# Changing a minibinder against a DUF427 domain-containing protein

The target, a DUF427 domain-containing protein from Basidiomycota (possibly one domain of it): MPSARASSNGTVIAESHDTIIVEGNHYFPPESVNKDVIRPSAKDTHTVCPWKGTASYDDIVMPGSVISDAAWYYPEPKAKATNIKNHLAFYKNKVQVQDL

The starting design, a 93-residue minibinder: MIVKVEINKPVARVDVYADGEEVMSIPMSGKPETLYIELPGLEEGKEVELTVVVYDKNGKELARESKTAVVVQPKGNFPPEIEPDVEFIIKLN

In silico complex, binder last:
């Protein structure tokens, strides 16, 4: 079972021993995410993957800090990506993602 | 190839064609959006005419725009860091 922790500036944003790795990214179960620091993208950013579907984006918001479009998830994935529905993945240049 | 489509008013569907062949059809949430779309099935290095067509809820075409580009494959796994290869700005009245 893949295990990972996503963190920024000493704050744990997500941690799970049950992530799913797709194309080199850990996808964190929604219940493992610290919702207190997650906000919908202020830019309302979406990307469209031909086999995963349309991704929605989240910002990471902490006191004195906003990391724009730091994470994405697929709320309505296509058939081959249903296993990562609503799982959150993070850009590694914006969030520290550590294998556990 | 990453295509950015920016639309100023709600649409129900965005279709993308490459050299007249439909390569993507994307249902929309109904508010103005910026989309970054990874186009499948294109051969790197070939010149392609890309056409973006937008439709209302009844299937009526609202607008279309075309641009020619040379196909560039994604550098890694999607979604990449968001840097489009081609940008369409669709302005509806």
């Amino acid at each position: 079972m893949p295990s990972a922790r996503a963190s920024s500036n000493g704050t744990v944003i997500a941690e799970s021993h049950d992530t799913i790795i797709v194309e080199g990214n850990h996808y964190f179960p929604p219940e493992s995410v610290n919702k207190d620091v997650i906000r919908p993208s202020a830019k309302d950013t979406h990307t469209v993957c031909p086999w995963k579907g349309t991704a929605s984006y989240d910002d990471i918001v902490m006191p004195g800090s906003v990391i724009s479009d730091a994470a994405w998830y697929y709320p309505e994935p296509k058939a081959k990506a249903t296993n990562i529905k609503n799982h959150l993945a993070f850009y590694k240049n914006k969030v520290q993602v550590q294998d556990l | 190839m990453i295509v950015k489509v920016e639309i100023n008013k709600p649409v129900a569907r965005v279709d993308v064609y490459a050299d007249g062949e439909e390569v993507m059809s994307i249902p929309m949430s109904g508010k103005p959006e910026t989309l970054y779309i990874e186009l499948p099935g294109l051969e790197e290095g070939k010149e392609v005419e890309l056409t973006v067509v937008v439709y209302d809820k009844n299937g009526k075409e609202l607008a279309r725009e075309s641009k020619t580009a040379v196909v560039v494959q994604p550098k890694g796994n999607f979604p990449p860091e968001i840097e489009p290869d081609v940008e369409f700005i669709i302005k509806l009245n």

The site lay along target residues D44 to P50. The binder's fourth strand formed backbone hydrogen bonds with target H46 and V48, while side chains from its third and fourth strands covered target V48 and P50. A binder loop, N77 to I82, reached a neighbouring target surface that included E23, T47, W72 and Y91.

All structures and effects on binding described here were computed, and none was tested by experiment. Each design was made from, and compared with, the best one so far, called the template.

## M24F/F78T

Binder M24 rested against target V48 and P50, while binder F78 touched target T47, V48 and C49 and hydrogen-bonded through its backbone to target K52. With phenylalanine and threonine in their places, the modelled interface deteriorated sharply. The binder could no longer be placed reliably. Crowding at position 24 or lost aromatic packing at 78 may have been responsible.

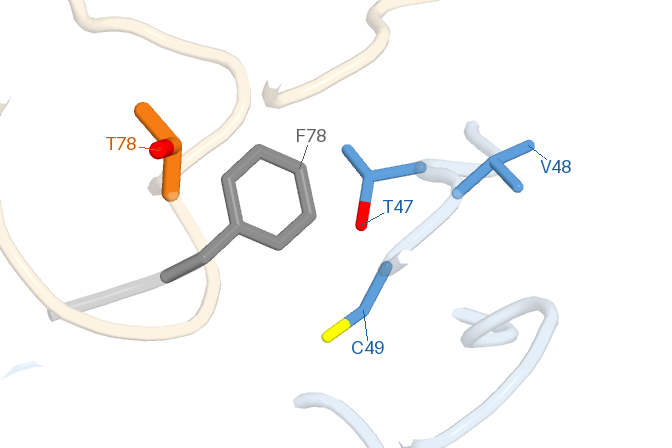
Binder change F78T, with the old side chain in gray, the new one in orange and target T47, V48 and C49 in blue. Only one of the repeated predictions is pictured each time, with dashes for its possible hydrogen bonds; the description keeps to bonds found in a majority of the models.

## M24W

Here only binder M24, the methionine over target V48 and P50, was changed. The design came out far behind in the prediction, with no dependable binding position. A rigid, bulky tryptophan probably could not fit where a flexible methionine had.

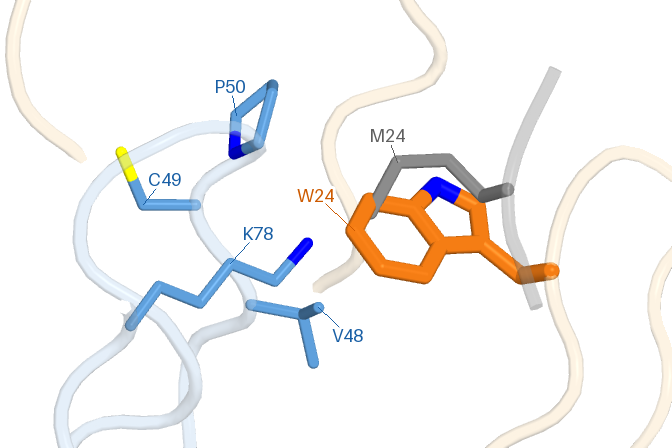
Binder change M24W beside target V48, C49, P50 and K78.

## E33D/I37P/E81R

Binder E33 lay near the like charge of target D44, binder I37 touched target V48, and binder E81 hydrogen-bonded to target N93. With all three changed, the design came out about level in the prediction.

D33 kept the like-charge pairing, while P37 and R81 only grazed target V48 and T47, respectively. The binder loop traded contacts, among them losing target E23 and gaining target N25, so gains and losses may have cancelled.

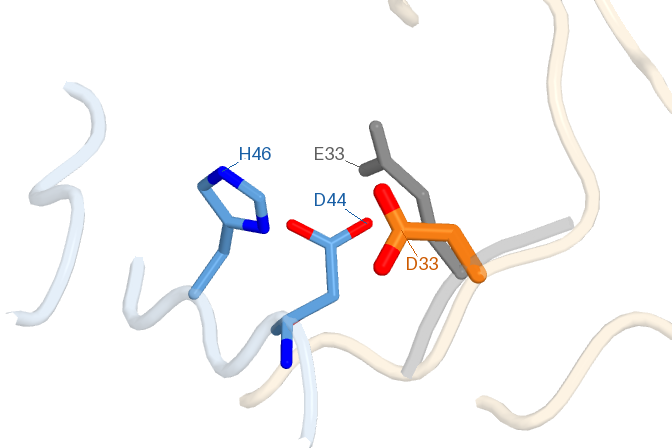
Binder change E33D near target D44 and H46.

## Y36A/I37L

In the binder's fourth strand, Y36 lay against target T45 and T47 and made backbone hydrogen bonds with target H46 and V48. Its neighbour I37 touched target V48. Changing the pair to alanine and leucine made the design less likely to bind, by the model. Its placement became uncertain, perhaps through loss of the ring, the different branching of leucine, or both.

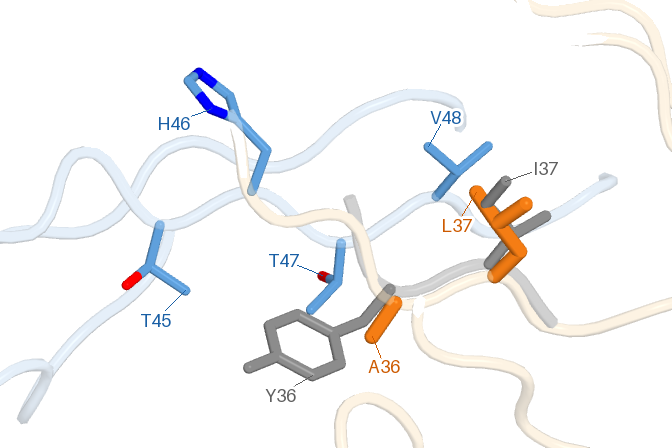
Binder changes Y36A/I37L along target T45, H46, T47 and V48.

## I37L/P40A

This design changed binder I37, which met target V48, and binder P40, which met target P50. It fell far behind in the prediction, and no reliable complex emerged. Alanine lacks both the ring and the backbone restraint of proline, a plausible cost, although the leucine could also have contributed.

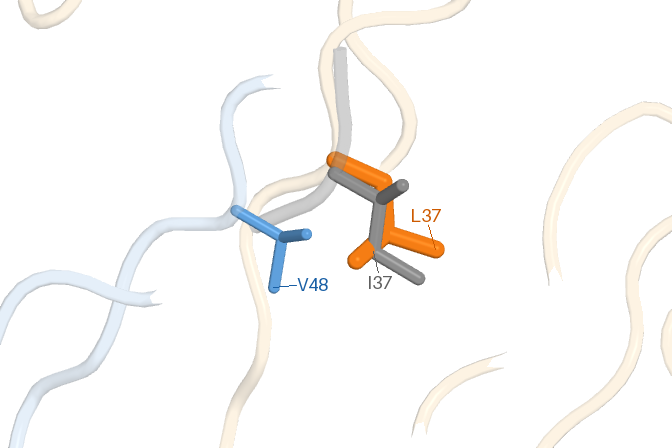
Binder change I37L next to target V48.

## I26L/L35F

Binder I26, in the third strand, sat against target V48, whereas binder L35 only brushed target H46 and V48. With leucine at 26 and phenylalanine at 35, the model found binding much less likely. It settled on no clear arrangement. Either change might have disturbed the fit of the two binder strands around target V48.

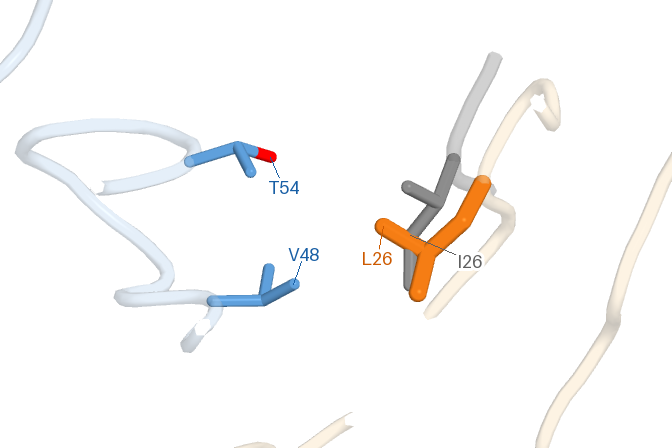
Binder change I26L with target V48 and T54.

## I26W/F78D/I82V

Three hydrophobic binder residues were changed: I26 over target V48, F78 against target T47, V48 and C49, and I82 against target T47 and Y57. The modelled interface deteriorated greatly, leaving no trustworthy contacts to inspect. Burying a charged aspartate in place of phenylalanine would be costly, but its effect could not be separated from the other two.

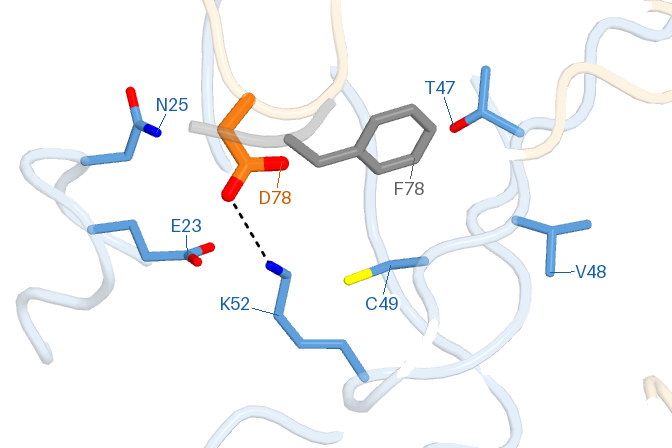
Binder change F78D among target E23, N25, T47, V48, C49 and K52.

## E33I/L35Q/E38S

Along the binder's fourth strand, E33 was close to target D44, L35 skimmed target H46 and V48, and E38 touched target P50 while pairing with the backbone of target V48. The triple change came out far behind in the prediction. The binder had no settled position, possibly because a polar residue at 35 or a short serine at 38 made the strand less stable.

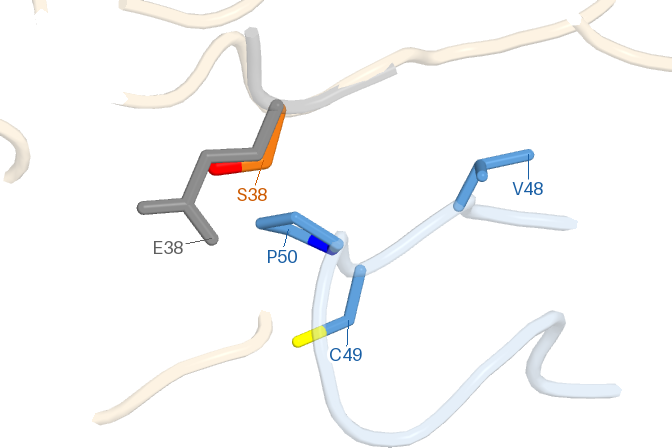
Binder change E38S beside target V48, C49 and P50.

## P40K

Binder P40, which lay against target P50, became lysine. By the model, this design was far less likely to bind, and it could not be positioned with confidence. Since the change stood alone, it suggested that a long, charged side chain was a poor substitute for the compact proline ring, whether in packing or in shaping the backbone.

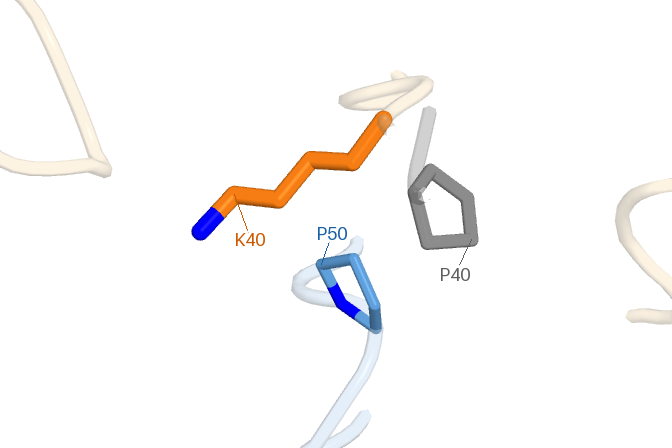
Binder change P40K next to target P50.

## Y36N/N77H/I82N

Binder Y36 covered target T45 and T47, binder N77 touched target E23 and hydrogen-bonded to its backbone, and binder I82 met target T47 and Y57. When all three were changed, the modelled interface deteriorated.

N36 kept only the backbone bond to target V48, H77 scarcely reached target E23 and N25, and N82 had no lasting contact. Binder M24, F78 and E81 also lost their links to target V48, K52 and N93, respectively. The cost probably came from loosening across both strands and loop.

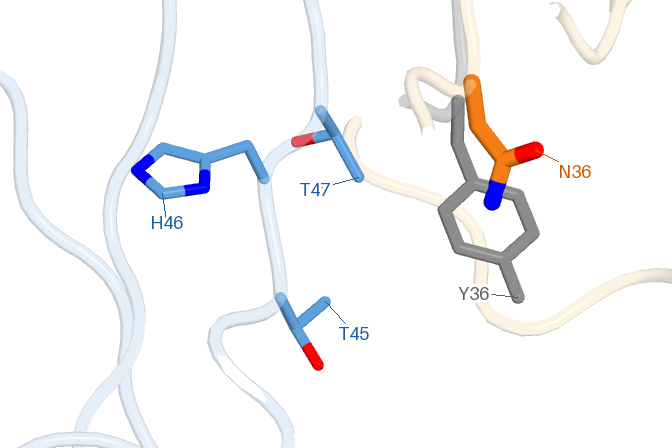
Binder change Y36N with target T45, H46 and T47.

## K31H

K31, in a binder loop, formed a salt bridge with target D44. With histidine there, the design was about as likely to bind as the template, by the model. H31 made no persistent contact, and binder I82 lost its packing against target T47 and Y57. These interactions therefore seemed to contribute little.

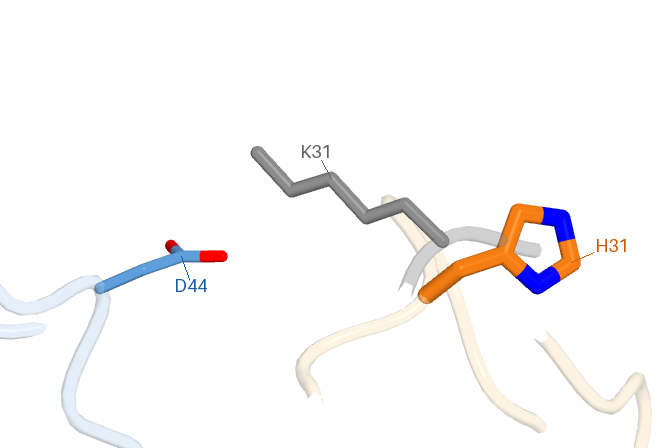
Binder change K31H near target D44.

## L35Q/I37M/E38L

Binder L35 lightly touched target H46 and V48, binder I37 rested on target V48, and binder E38 met target P50 and the backbone of target V48. Changing them together put the design far behind in the prediction, with no well-defined complex. L35Q had now appeared in two designs that fell far behind, but never alone, so its role remained a suspicion.

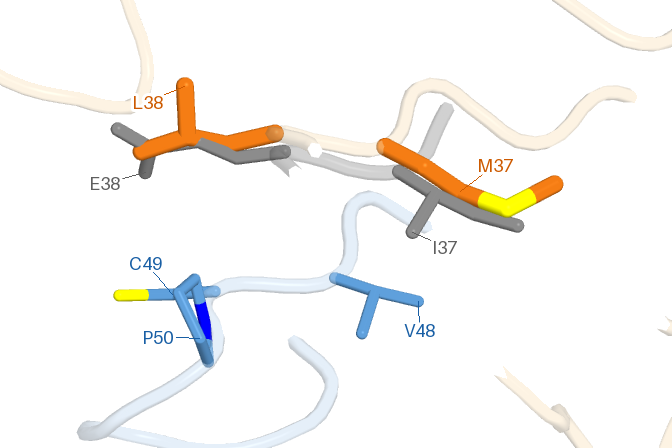
Binder changes I37M/E38L beside target V48, C49 and P50.

## E33Y/P80Q

The template was still the starting design, in which binder E33 lay near the acidic target D44 and the backbone of binder P80 hydrogen-bonded to target Y91. With tyrosine and glutamine at these positions, the modelled interface improved greatly, and this design became the template.

Y33 only grazed target D44, and Q80 packed against target Y91. Binder E81 lost its bond to target N93, and binder I82 its contact with target Y57. Relief of charge repulsion, the new loop packing, or both could have explained the gain.

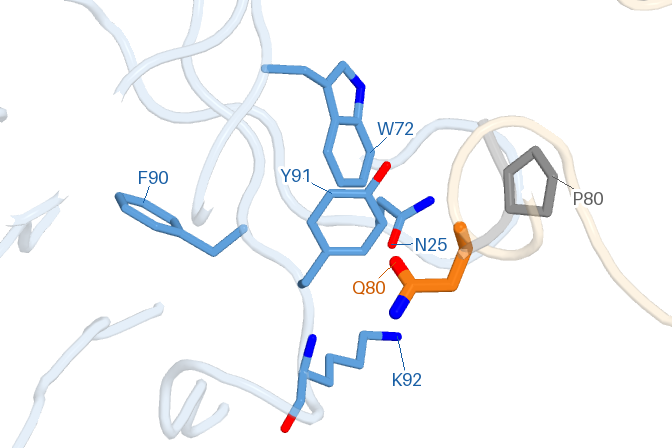
Binder change P80Q among target N25, W72, F90, Y91 and K92.

## I26M/Q80H

In the new template, binder I26 touched target V48 and binder Q80 touched target Y91. Methionine and histidine in their places made binding much less likely, by the model. M26 still reached target V48, but H80 hardly met target Y91. That pointed tentatively to position 80, although a poorer fit of methionine could not be excluded.

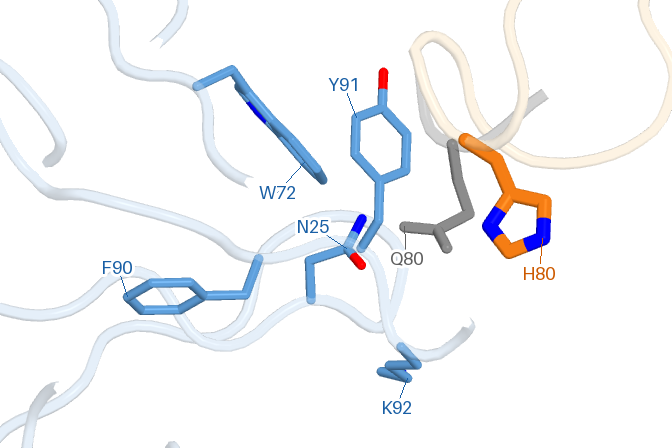
Binder change Q80H among target N25, W72, F90, Y91 and K92.

## Y36Q/E38K

Binder Y36 and E38 both paired with the target's backbone, the first also covering target T45 and T47 and the second target P50. Changing them to glutamine and lysine left the prediction essentially unchanged, and the template was kept.

Q36 retained only the backbone bond to target V48, while K38 preserved the glutamate's contacts. Binder P79 lost target T47, but binder Q80 gained packing against target W72 and hydrogen bonds to target N25 and the backbone of target F90. These gains may have offset the missing ring.

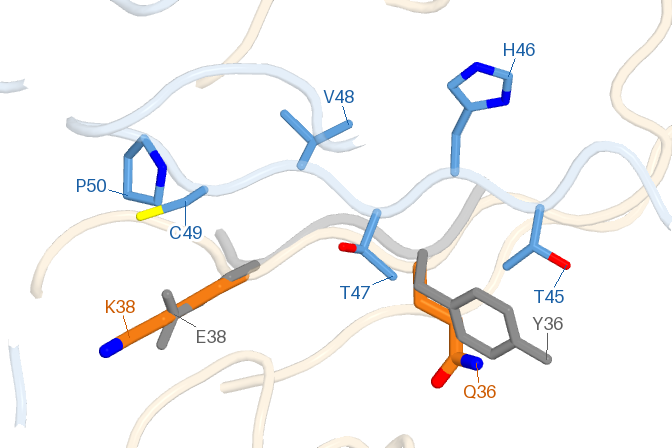
Binder changes Y36Q/E38K along target T45 to P50.

## E38Q

Binder E38, which touched target P50 and paired with the backbone of target V48, became its neutral counterpart, glutamine. The design came out ahead in the prediction and became the template.

Q38 made the same contacts. Elsewhere, binder L35 now packed against target V48, and binder Q80 hydrogen-bonded to target N25 and touched target W72. Removing a charge beside a nonpolar proline may have helped the binder settle, although the contacts at position 38 did not themselves explain the gain.

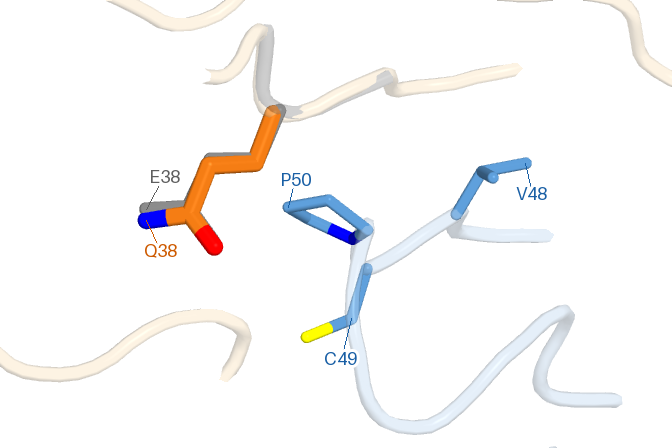
Binder change E38Q beside target V48, C49 and P50.

## M28L/S29Q/K91N

Binder M28, S29 and K91 all lay in loops, without lasting contact with the target. When they were changed together, the modelled interface improved, and all three changes were kept.

The new residues had no steady contact either. Binder K31 regained its salt bridge with target D44 and binder Y33 settled against target H46, while binder L35 lost its packing against target H46 and V48. The effect was presumably indirect and could not be assigned to one change.

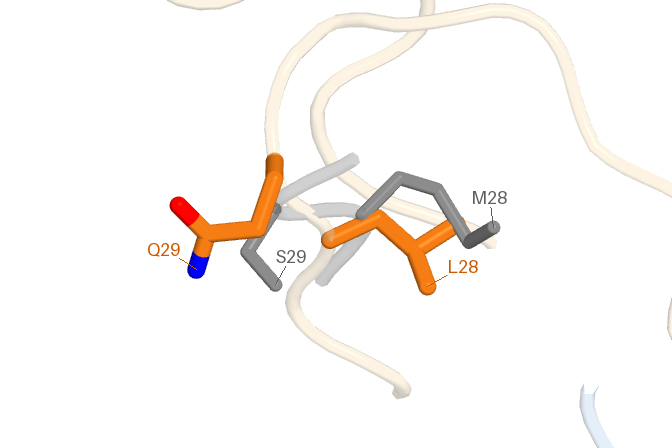
Binder changes M28L/S29Q, with no target residue close enough to be drawn.

## The resulting design

The best design carried M28L/S29Q/E33Y/E38Q/P80Q/K91N. It came out far ahead of the start in the prediction, with a confidently modelled interface.

Its sequence: MIVKVEINKPVARVDVYADGEEVMSIPLQGKPYTLYIQLPGLEEGKEVELTVVVYDKNGKELARESKTAVVVQPKGNFPQEIEPDVEFIINLN

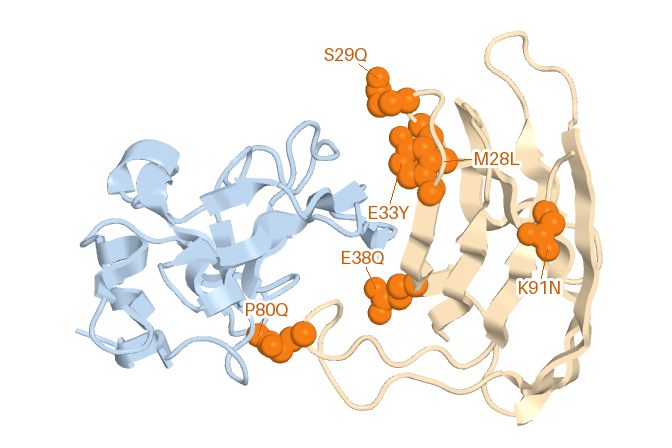
The whole final complex, with the target in pale blue, the binder in pale orange and the side chains that differ from the start as orange spheres.

## What this target wants from a binder

The predictions favored a binder strand paired with the backbone of target H46 and V48, here through binder T34, Y36 and Q38. Around it, they favored nonpolar side chains over target V48 and P50, supplied by binder M24, I26, I37 and P40. Neutral glutamine was preferred to glutamate at binder position 38, and tyrosine at 33, near target D44 and H46, was part of the largest predicted gain. Binder K31 was replaceable, as were Y36 and I37 in certain combinations.

The predictions also favored a second anchor in the binder loop: N77 bonded to target E23, aromatic F78 against target T47 to C49, and P79 against target T47 and W72. At binder position 80, the preferred design had a flexible amide that hydrogen-bonded to target N25 and the backbone of target F90 and K92, while packing against target W72, Y91 and K92.

By the model, the clearest things to avoid in the binder were tryptophan at 24 and lysine at 40. Replacing I26, L35 or F78, or putting histidine at 80, also looked unfavorable, although that evidence came only from designs with several changes.